An acidic, loop-rich surface poses an awkward chemical problem: its carboxylates are comfortable in water, and a binder must make up for whatever water it displaces. Here that surface belongs to a Rieske domain-containing protein, and the binder is a helical minibinder of 92 residues. All structures and effects on binding are a prediction model's estimates, not measurements.

Target sequence: MARFVTVAKADSIQPGQMIKVEIDNLPVAVANVGGAFHAFDDTCTHEDCSLAEGELARTVVTCPCHFAEFDIRTGAVLAPPATVPLKVYPVRVQGNDLQVEF

Starting binder: RREVFERLSSLSPEEAARFVERLLASEEPAVRRAAERLRGDDDDPERVRRRLRVVARMALGGIRVSPAARRALEGSEDFRHFYEAARRELLQ

A model of the two together, with the target as the first chain:
Amino acid sequence: MARFVTVAKADSIQPGQMIKVEIDNLPVAVANVGGAFHAFDDTCTHEDCSLAEGELARTVVTCPCHFAEFDIRTGAVLAPPATVPLKVYPVRVQGNDLQVEF
Amino acid sequence: RREVFERLSSLSPEEAARFVERLLASEEPAVRRAAERLRGDDDDPERVRRRLRVVARMALGGIRVSPAARRALEGSEDFRHFYEAARRELLQ
């Protein structure tokens, strides 16, 4: 069963930033887009690259390795070479605790 | 380094696309190859701008790389040459 896991303090991730966290030893990226948080697999689906090391522009993340692009709201592939969507996870804020349903 | 990143980050999508197009005409093969990777198969200026920002951020951020990013850095010499060409264009 999925559960909410506290991964960070909500005020530690500023708008436009993303960080990498680990949940059950799996890397998850968390991004703040204009005060709204999004959580998604940190590993690019094309190759084993960290998306948190890439570029976030609004809701688009660009992988640093080969410039694959994903919509972080849905996981949809927006640009090759990736062909498989990212898994995205629900997020909530409880007090100042940012939680990911994993 | 930060100054070049800031100048590149301030470019509009159209300005970024033209900047990359200009470097496609570089006499340095490494610069041309890097520009080709940034341009890709399409000419969507928003996408070119995002790619340009990725390269600039990697140059600003130094050497901390994952194993997969290390494999993708084949041609990292090309991006180093691209960065120097960009610096000459932007900070002269």

Residues belong to the binder unless marked as the target's. Each mutant is made from the current lead, initially the starting design, which has no reliable placement on the target and so no contacts to describe.

Problem. Is R37W+R57T, replacing arginines in helices 3 and 4, likely to strengthen binding?

Solution. No, it probably weakens it. The mutant also lacks a reliable placement. Losing positive charge may hurt against an acidic site.

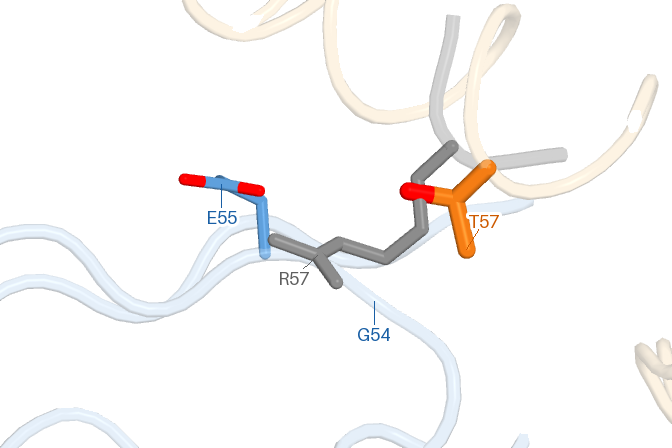
R57T near target G54 and E55, with the old side chain gray, the new one orange and target residues blue. Throughout, dashed lines are the polar contacts of just the one model drawn; a bond that most other predictions lack is treated as absent in the text.

Problem. Tell me if R57H+R71I+F79H, in helices 4, 5 and 6, compromises binding.

Solution. Yes, predicted binding is compromised. Two arginines and a phenyl ring go together, and no dependable contacts show which loss matters.

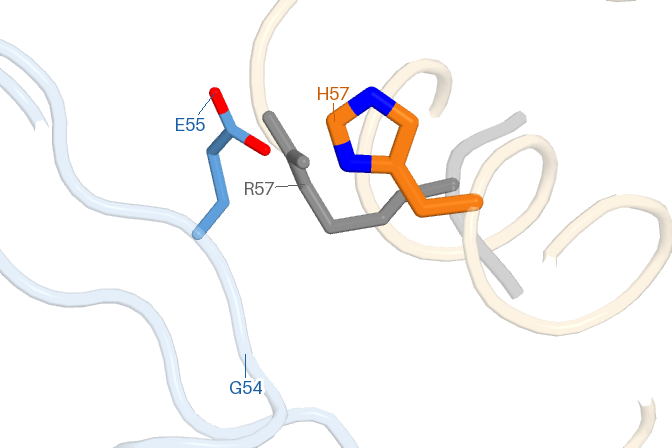
R57H beside target G54 and E55.

Problem. Is R47N+V54L+A68I, spanning helices 4 and 5, expected to enhance or reduce affinity?

Solution. It is expected to reduce it. Placement stays uncertain, and either the lost charge or the added bulk could be responsible.

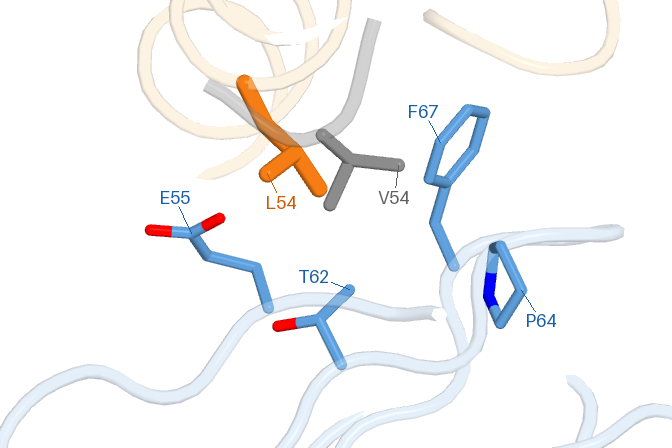
V54L with target E55, T62, P64 and F67.

Problem. Is R71Q+F79A, trimming side chains in helices 5 and 6, a stronger or weaker binder than the current lead?

Solution. Weaker, by prediction, and still without a clear placement. Losing the ring might cost packing, but that mutation is not tested alone.

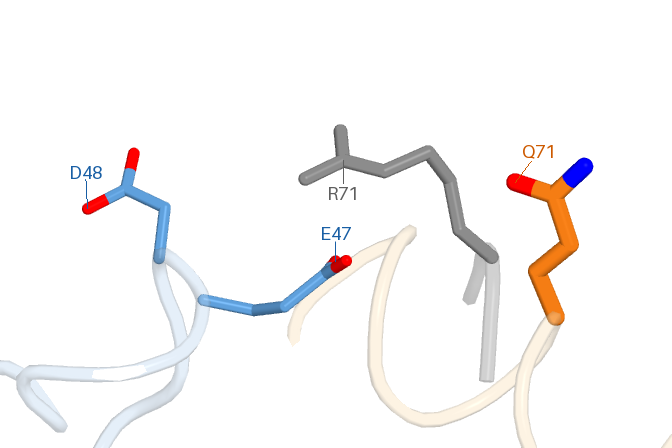
R71Q near target E47 and D48.

Problem. Would swapping the current lead for R51Y+V54N, both in helix 4, improve our hit?

Solution. No, it is a predicted setback. A charge disappears and a nonpolar side chain turns polar, but no reliable contacts explain the result.

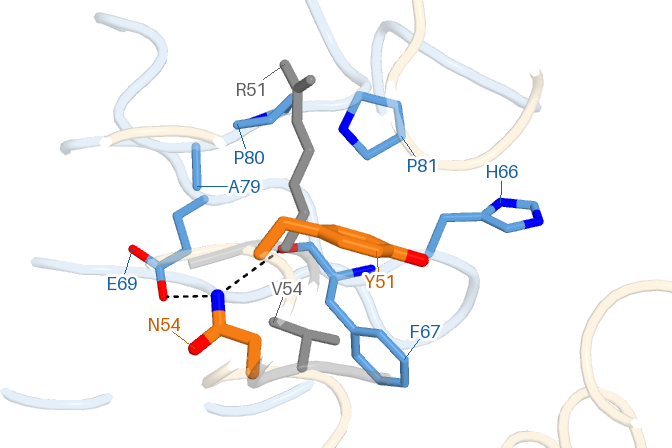
R51Y+V54N, binders superimposed, with target H66, F67, E69 and A79.

Problem. Is R50V, in helix 4, likely to strengthen binding?

Solution. No, it probably weakens it. Placement remains unresolved. Valine lacks arginine's charge and reach and suits helices less well, any of which could matter.

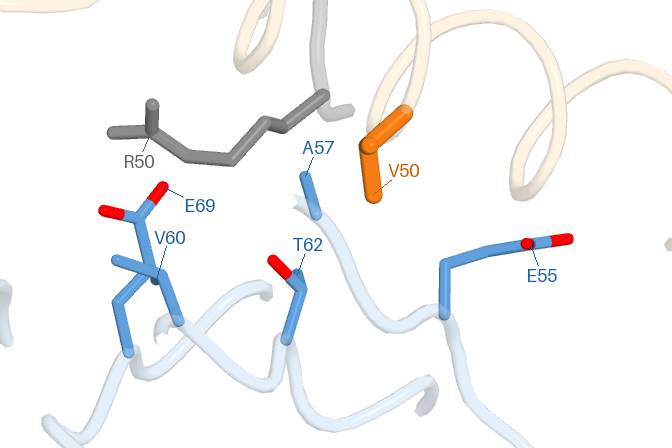
R50V among target E55, A57, V60, T62 and E69.

Problem. Tell me if A69H+A72M, enlarging two alanines in helix 5, compromises binding.

Solution. No, predicted binding is about unchanged. The extra bulk brings no clear placement, and the starting design remains the current lead.

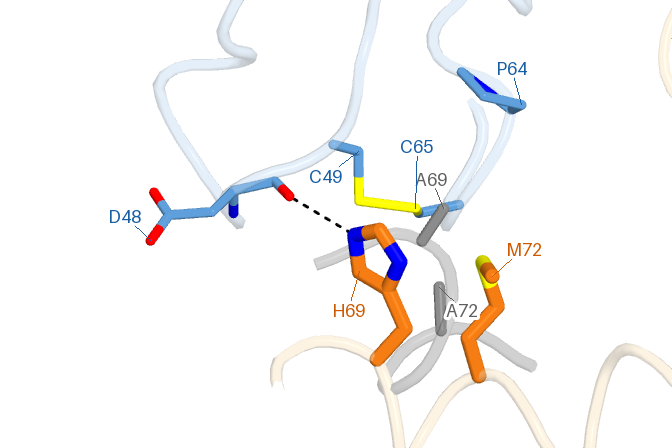
A69H+A72M, binders superimposed, with target D48, C49, P64 and C65.

Problem. Is R47H+R57E+A69L, in helices 4 and 5, expected to enhance or reduce affinity?

Solution. A reduction is expected. Contacts cannot be assigned, though a more negative helix 4 is plausibly repelled by the target's carboxylates.

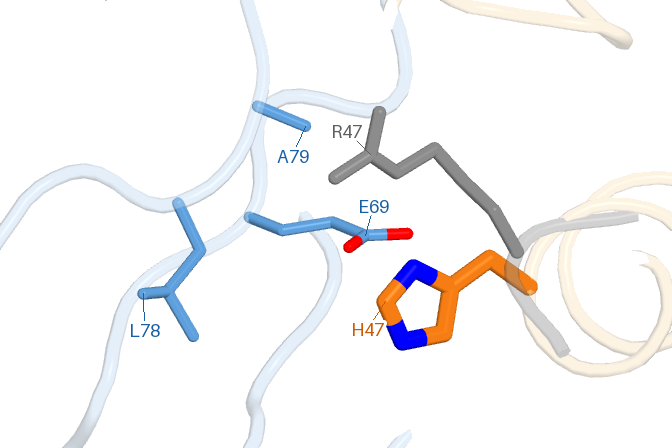
R47H near target E69, L78 and A79.

Problem. Is R47K+V54A, both in helix 4, a stronger or weaker binder than the current lead?

Solution. Weaker in the model, again with no settled placement. Charge is preserved, which points toward arginine's shape or valine's bulk.

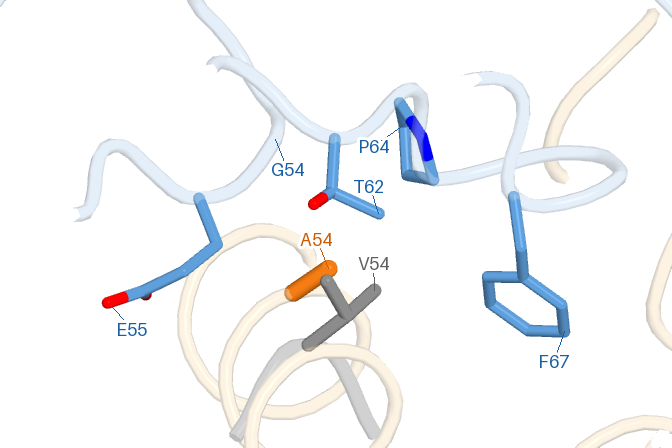
V54A with target G54, E55, T62, P64 and F67.

Problem. V54I+S66G+A68R alters helix 4, the following loop and helix 5. Would adopting it improve our hit?

Solution. Yes, it is a predicted improvement and becomes the current lead. The binder now takes a definite position. I54 rests against target E55, T62, P64 and F67, while G66 grazes target D48. R68 forms a salt bridge with target E47 and lies against target D48. Better nonpolar filling and charge pairing may both help, but no single mutation can take the credit.

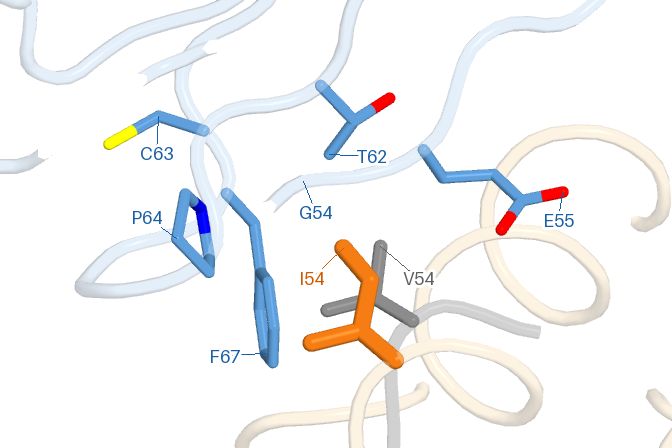
V54I among target G54, E55, T62, C63, P64 and F67.

Problem. R37 in helix 3 brushes target C65, H66 and F67. In helix 5, R68 pairs with target E47, and L73 has no lasting target contact. Is R37L+R68Y+L73V likely to strengthen binding?

Solution. No, it probably weakens it. The definite placement is lost, perhaps because two charges go or because the smaller V73 loosens the binder's own packing.

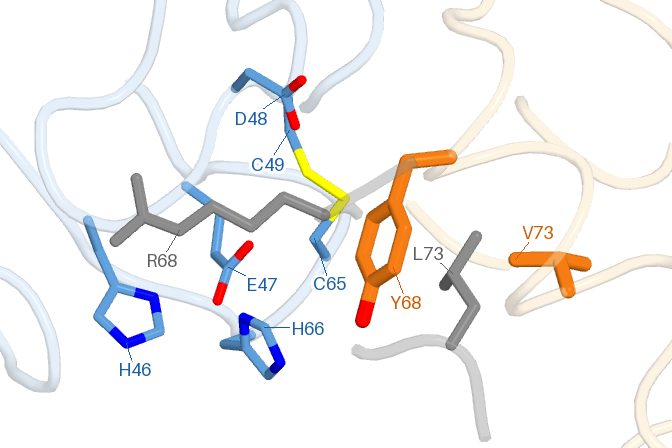
R68Y+L73V, binders superimposed, near target H46, E47, D48, C49, C65 and H66.

Problem. S12 sits in a loop with no persistent target contact. Tell me if S12T compromises binding.

Solution. No, predicted binding is intact, and the current lead stays. T12 does not engage the target either, so its extra methyl presumably matters little.

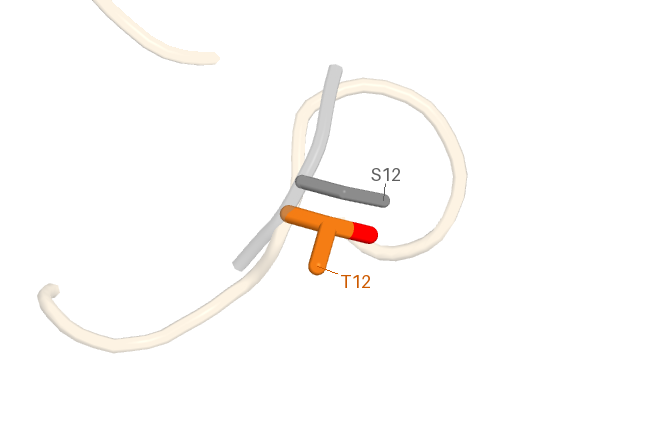
S12T, with no target residue close enough to draw.

Problem. R51 in helix 4 leans on target F67. In helix 5, R68 pairs with target E47, and A69 skims target E47, D48, C49 and C65. Is R51Q+R68H+A69S expected to enhance or reduce affinity?

Solution. It is expected to reduce it sharply. Placement becomes uncertain. Giving up two long cationic side chains is a plausible cause, though A69S may contribute.

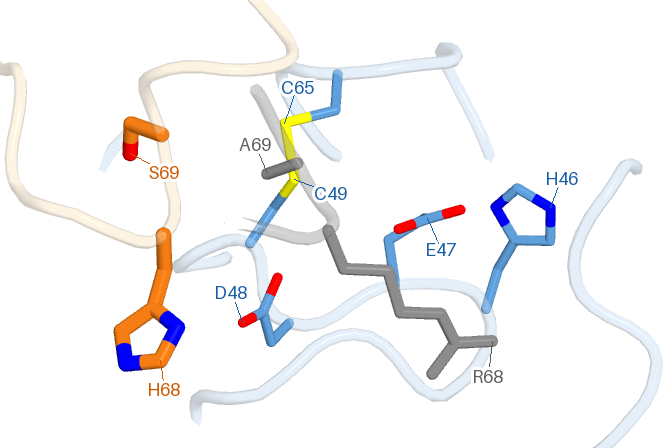
R68H+A69S, binders superimposed, with target H46, E47, D48, C49 and C65.

Problem. R47 in helix 4 lies against target E69, forms a salt bridge with it and hydrogen-bonds to the backbone of target L78. Is R47N a stronger or weaker binder than the current lead?

Solution. Far weaker, by prediction. This mutation alone abolishes the reliable placement. Asparagine is neutral and probably too short to reach these partners, suggesting that R47 is an anchor. The earlier mutants with asparagine, histidine or lysine here also fare worse, although each carries other mutations.

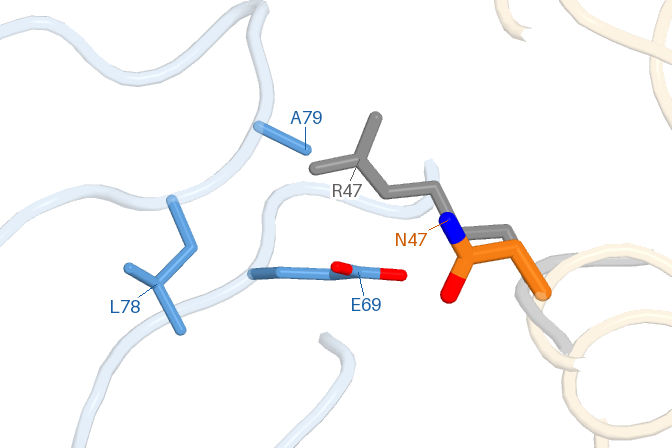
R47N, binders superimposed, beside target E69, L78 and A79.

Problem. R51 in helix 4 rests on target F67, and R68 in helix 5 engages target E47 and D48. Would swapping the current lead for R51K+R68S improve our hit?

Solution. Yes, the model predicts an improvement, and both mutations carry forward. K51 keeps the contact with target F67. S68 nestles against target C49 and S50, hydrogen-bonds to the latter's backbone and uses its own backbone to bond to target E53. The backbone of A69 also bonds to target E53, and R50 reaches target V60. A small residue may let helix 5 sit closer, repaying the lost salt bridge, although the two mutations are not separated.

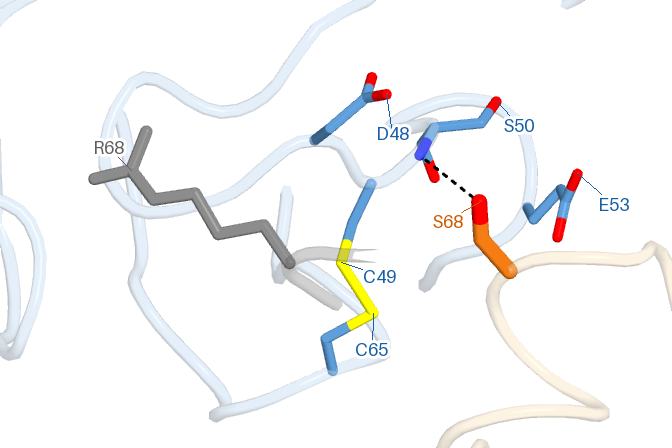
R68S, binders superimposed, with target D48, C49, S50, E53 and C65.

Problem. V65, in the loop before helix 5, makes no consistent target contact. Is V65I likely to strengthen binding?

Solution. Yes, likely by a wide margin, and this mutant becomes the current lead. I65 makes no consistent target contact either, so contacts do not explain the gain. The larger side chain might steady the binder's own loop.

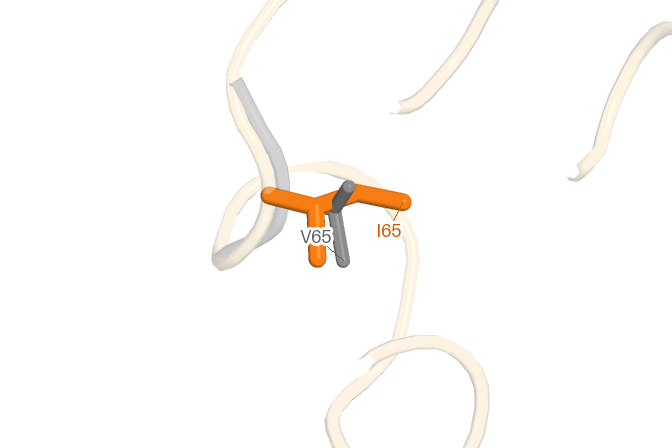
V65I, with no target residue near enough to show.

Problem. L60 in helix 4 has no regular target partner, while S68 in helix 5 meets target C49, S50 and E53. Tell me if L60A+S68R compromises binding.

Solution. Yes, predicted binding is badly compromised. A60 likewise has no partner. R68 touches target D48 and C49 and bonds to the former's backbone, without regaining its salt bridge. Hydrogen bonds vanish from R37 to target C65, A69 to target E53 and R71 to target D48. Arginine may displace helix 5, and L60A may loosen the fold.

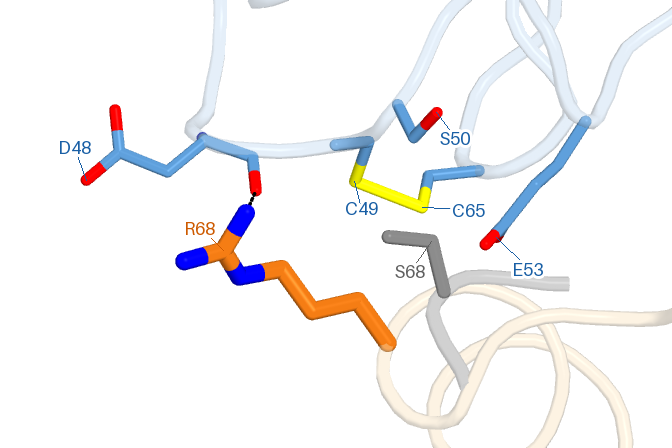
S68R near target D48, C49, S50, E53 and C65.

Problem. K51 in helix 4 lies on target F67, and S68 in helix 5 bonds to target S50 and E53. Is K51R+S68R expected to enhance or reduce affinity?

Solution. A large reduction is expected. R51 still meets target F67, and R68 lies against target D48 and C49. However, R50 leaves target V60, and the hydrogen bonds from A69 and R71 to the target disappear. Both S68R mutants lose these bonds, which suggests that bulk at position 68 disturbs this arrangement.

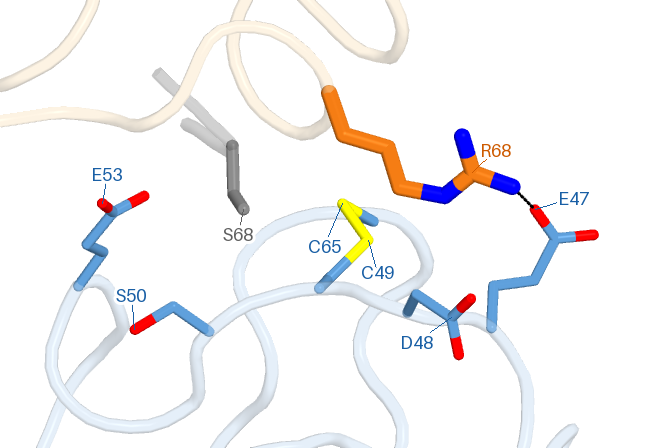
S68R with target E47, D48, C49, S50, E53 and C65.

The best design is the starting binder with R51K+V54I+V65I+S66G+A68S. It has a confidently modelled interface and is predicted to bind far better than the start.

Final sequence: RREVFERLSSLSPEEAARFVERLLASEEPAVRRAAERLRGDDDDPERVRRKLRIVARMALGGIRIGPSARRALEGSEDFRHFYEAARRELLQ

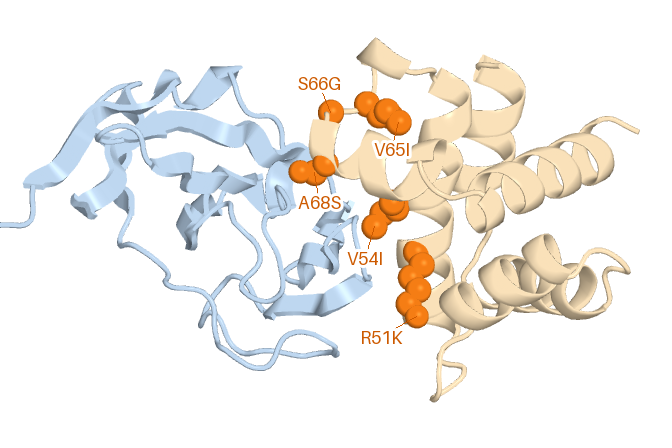
The final complex, with the target pale blue, the binder pale orange and side chains that differ from the start as orange spheres.

Against this target, the predictions favor a cationic helix 4 with a nonpolar center. R47 and R50 form salt bridges with target E69, R53 pairs with target E55, and R57 bonds to the backbone of target E53 and G54. Among them, isoleucine at position 54 covers target T62, P64 and F67, and L38, K51 and F79 also gather around that phenyl ring.

At the start of helix 5, the predictions favor small residues: S68 and A69 offer backbone hydrogen bonds to target E53, while A72 rests on target C65. Nearby, R37 and R71 hold the target's backbone at C65 and D48. Isoleucine is strongly favored at loop position 65 despite having no direct partner.

The predictions argue against replacing R47 or R50 with shorter, neutral residues. Less directly, since the evidence comes from combined mutations, they also discourage removing R57 or F79, making position 54 small or polar, and restoring a long side chain at position 68 once serine is seated there.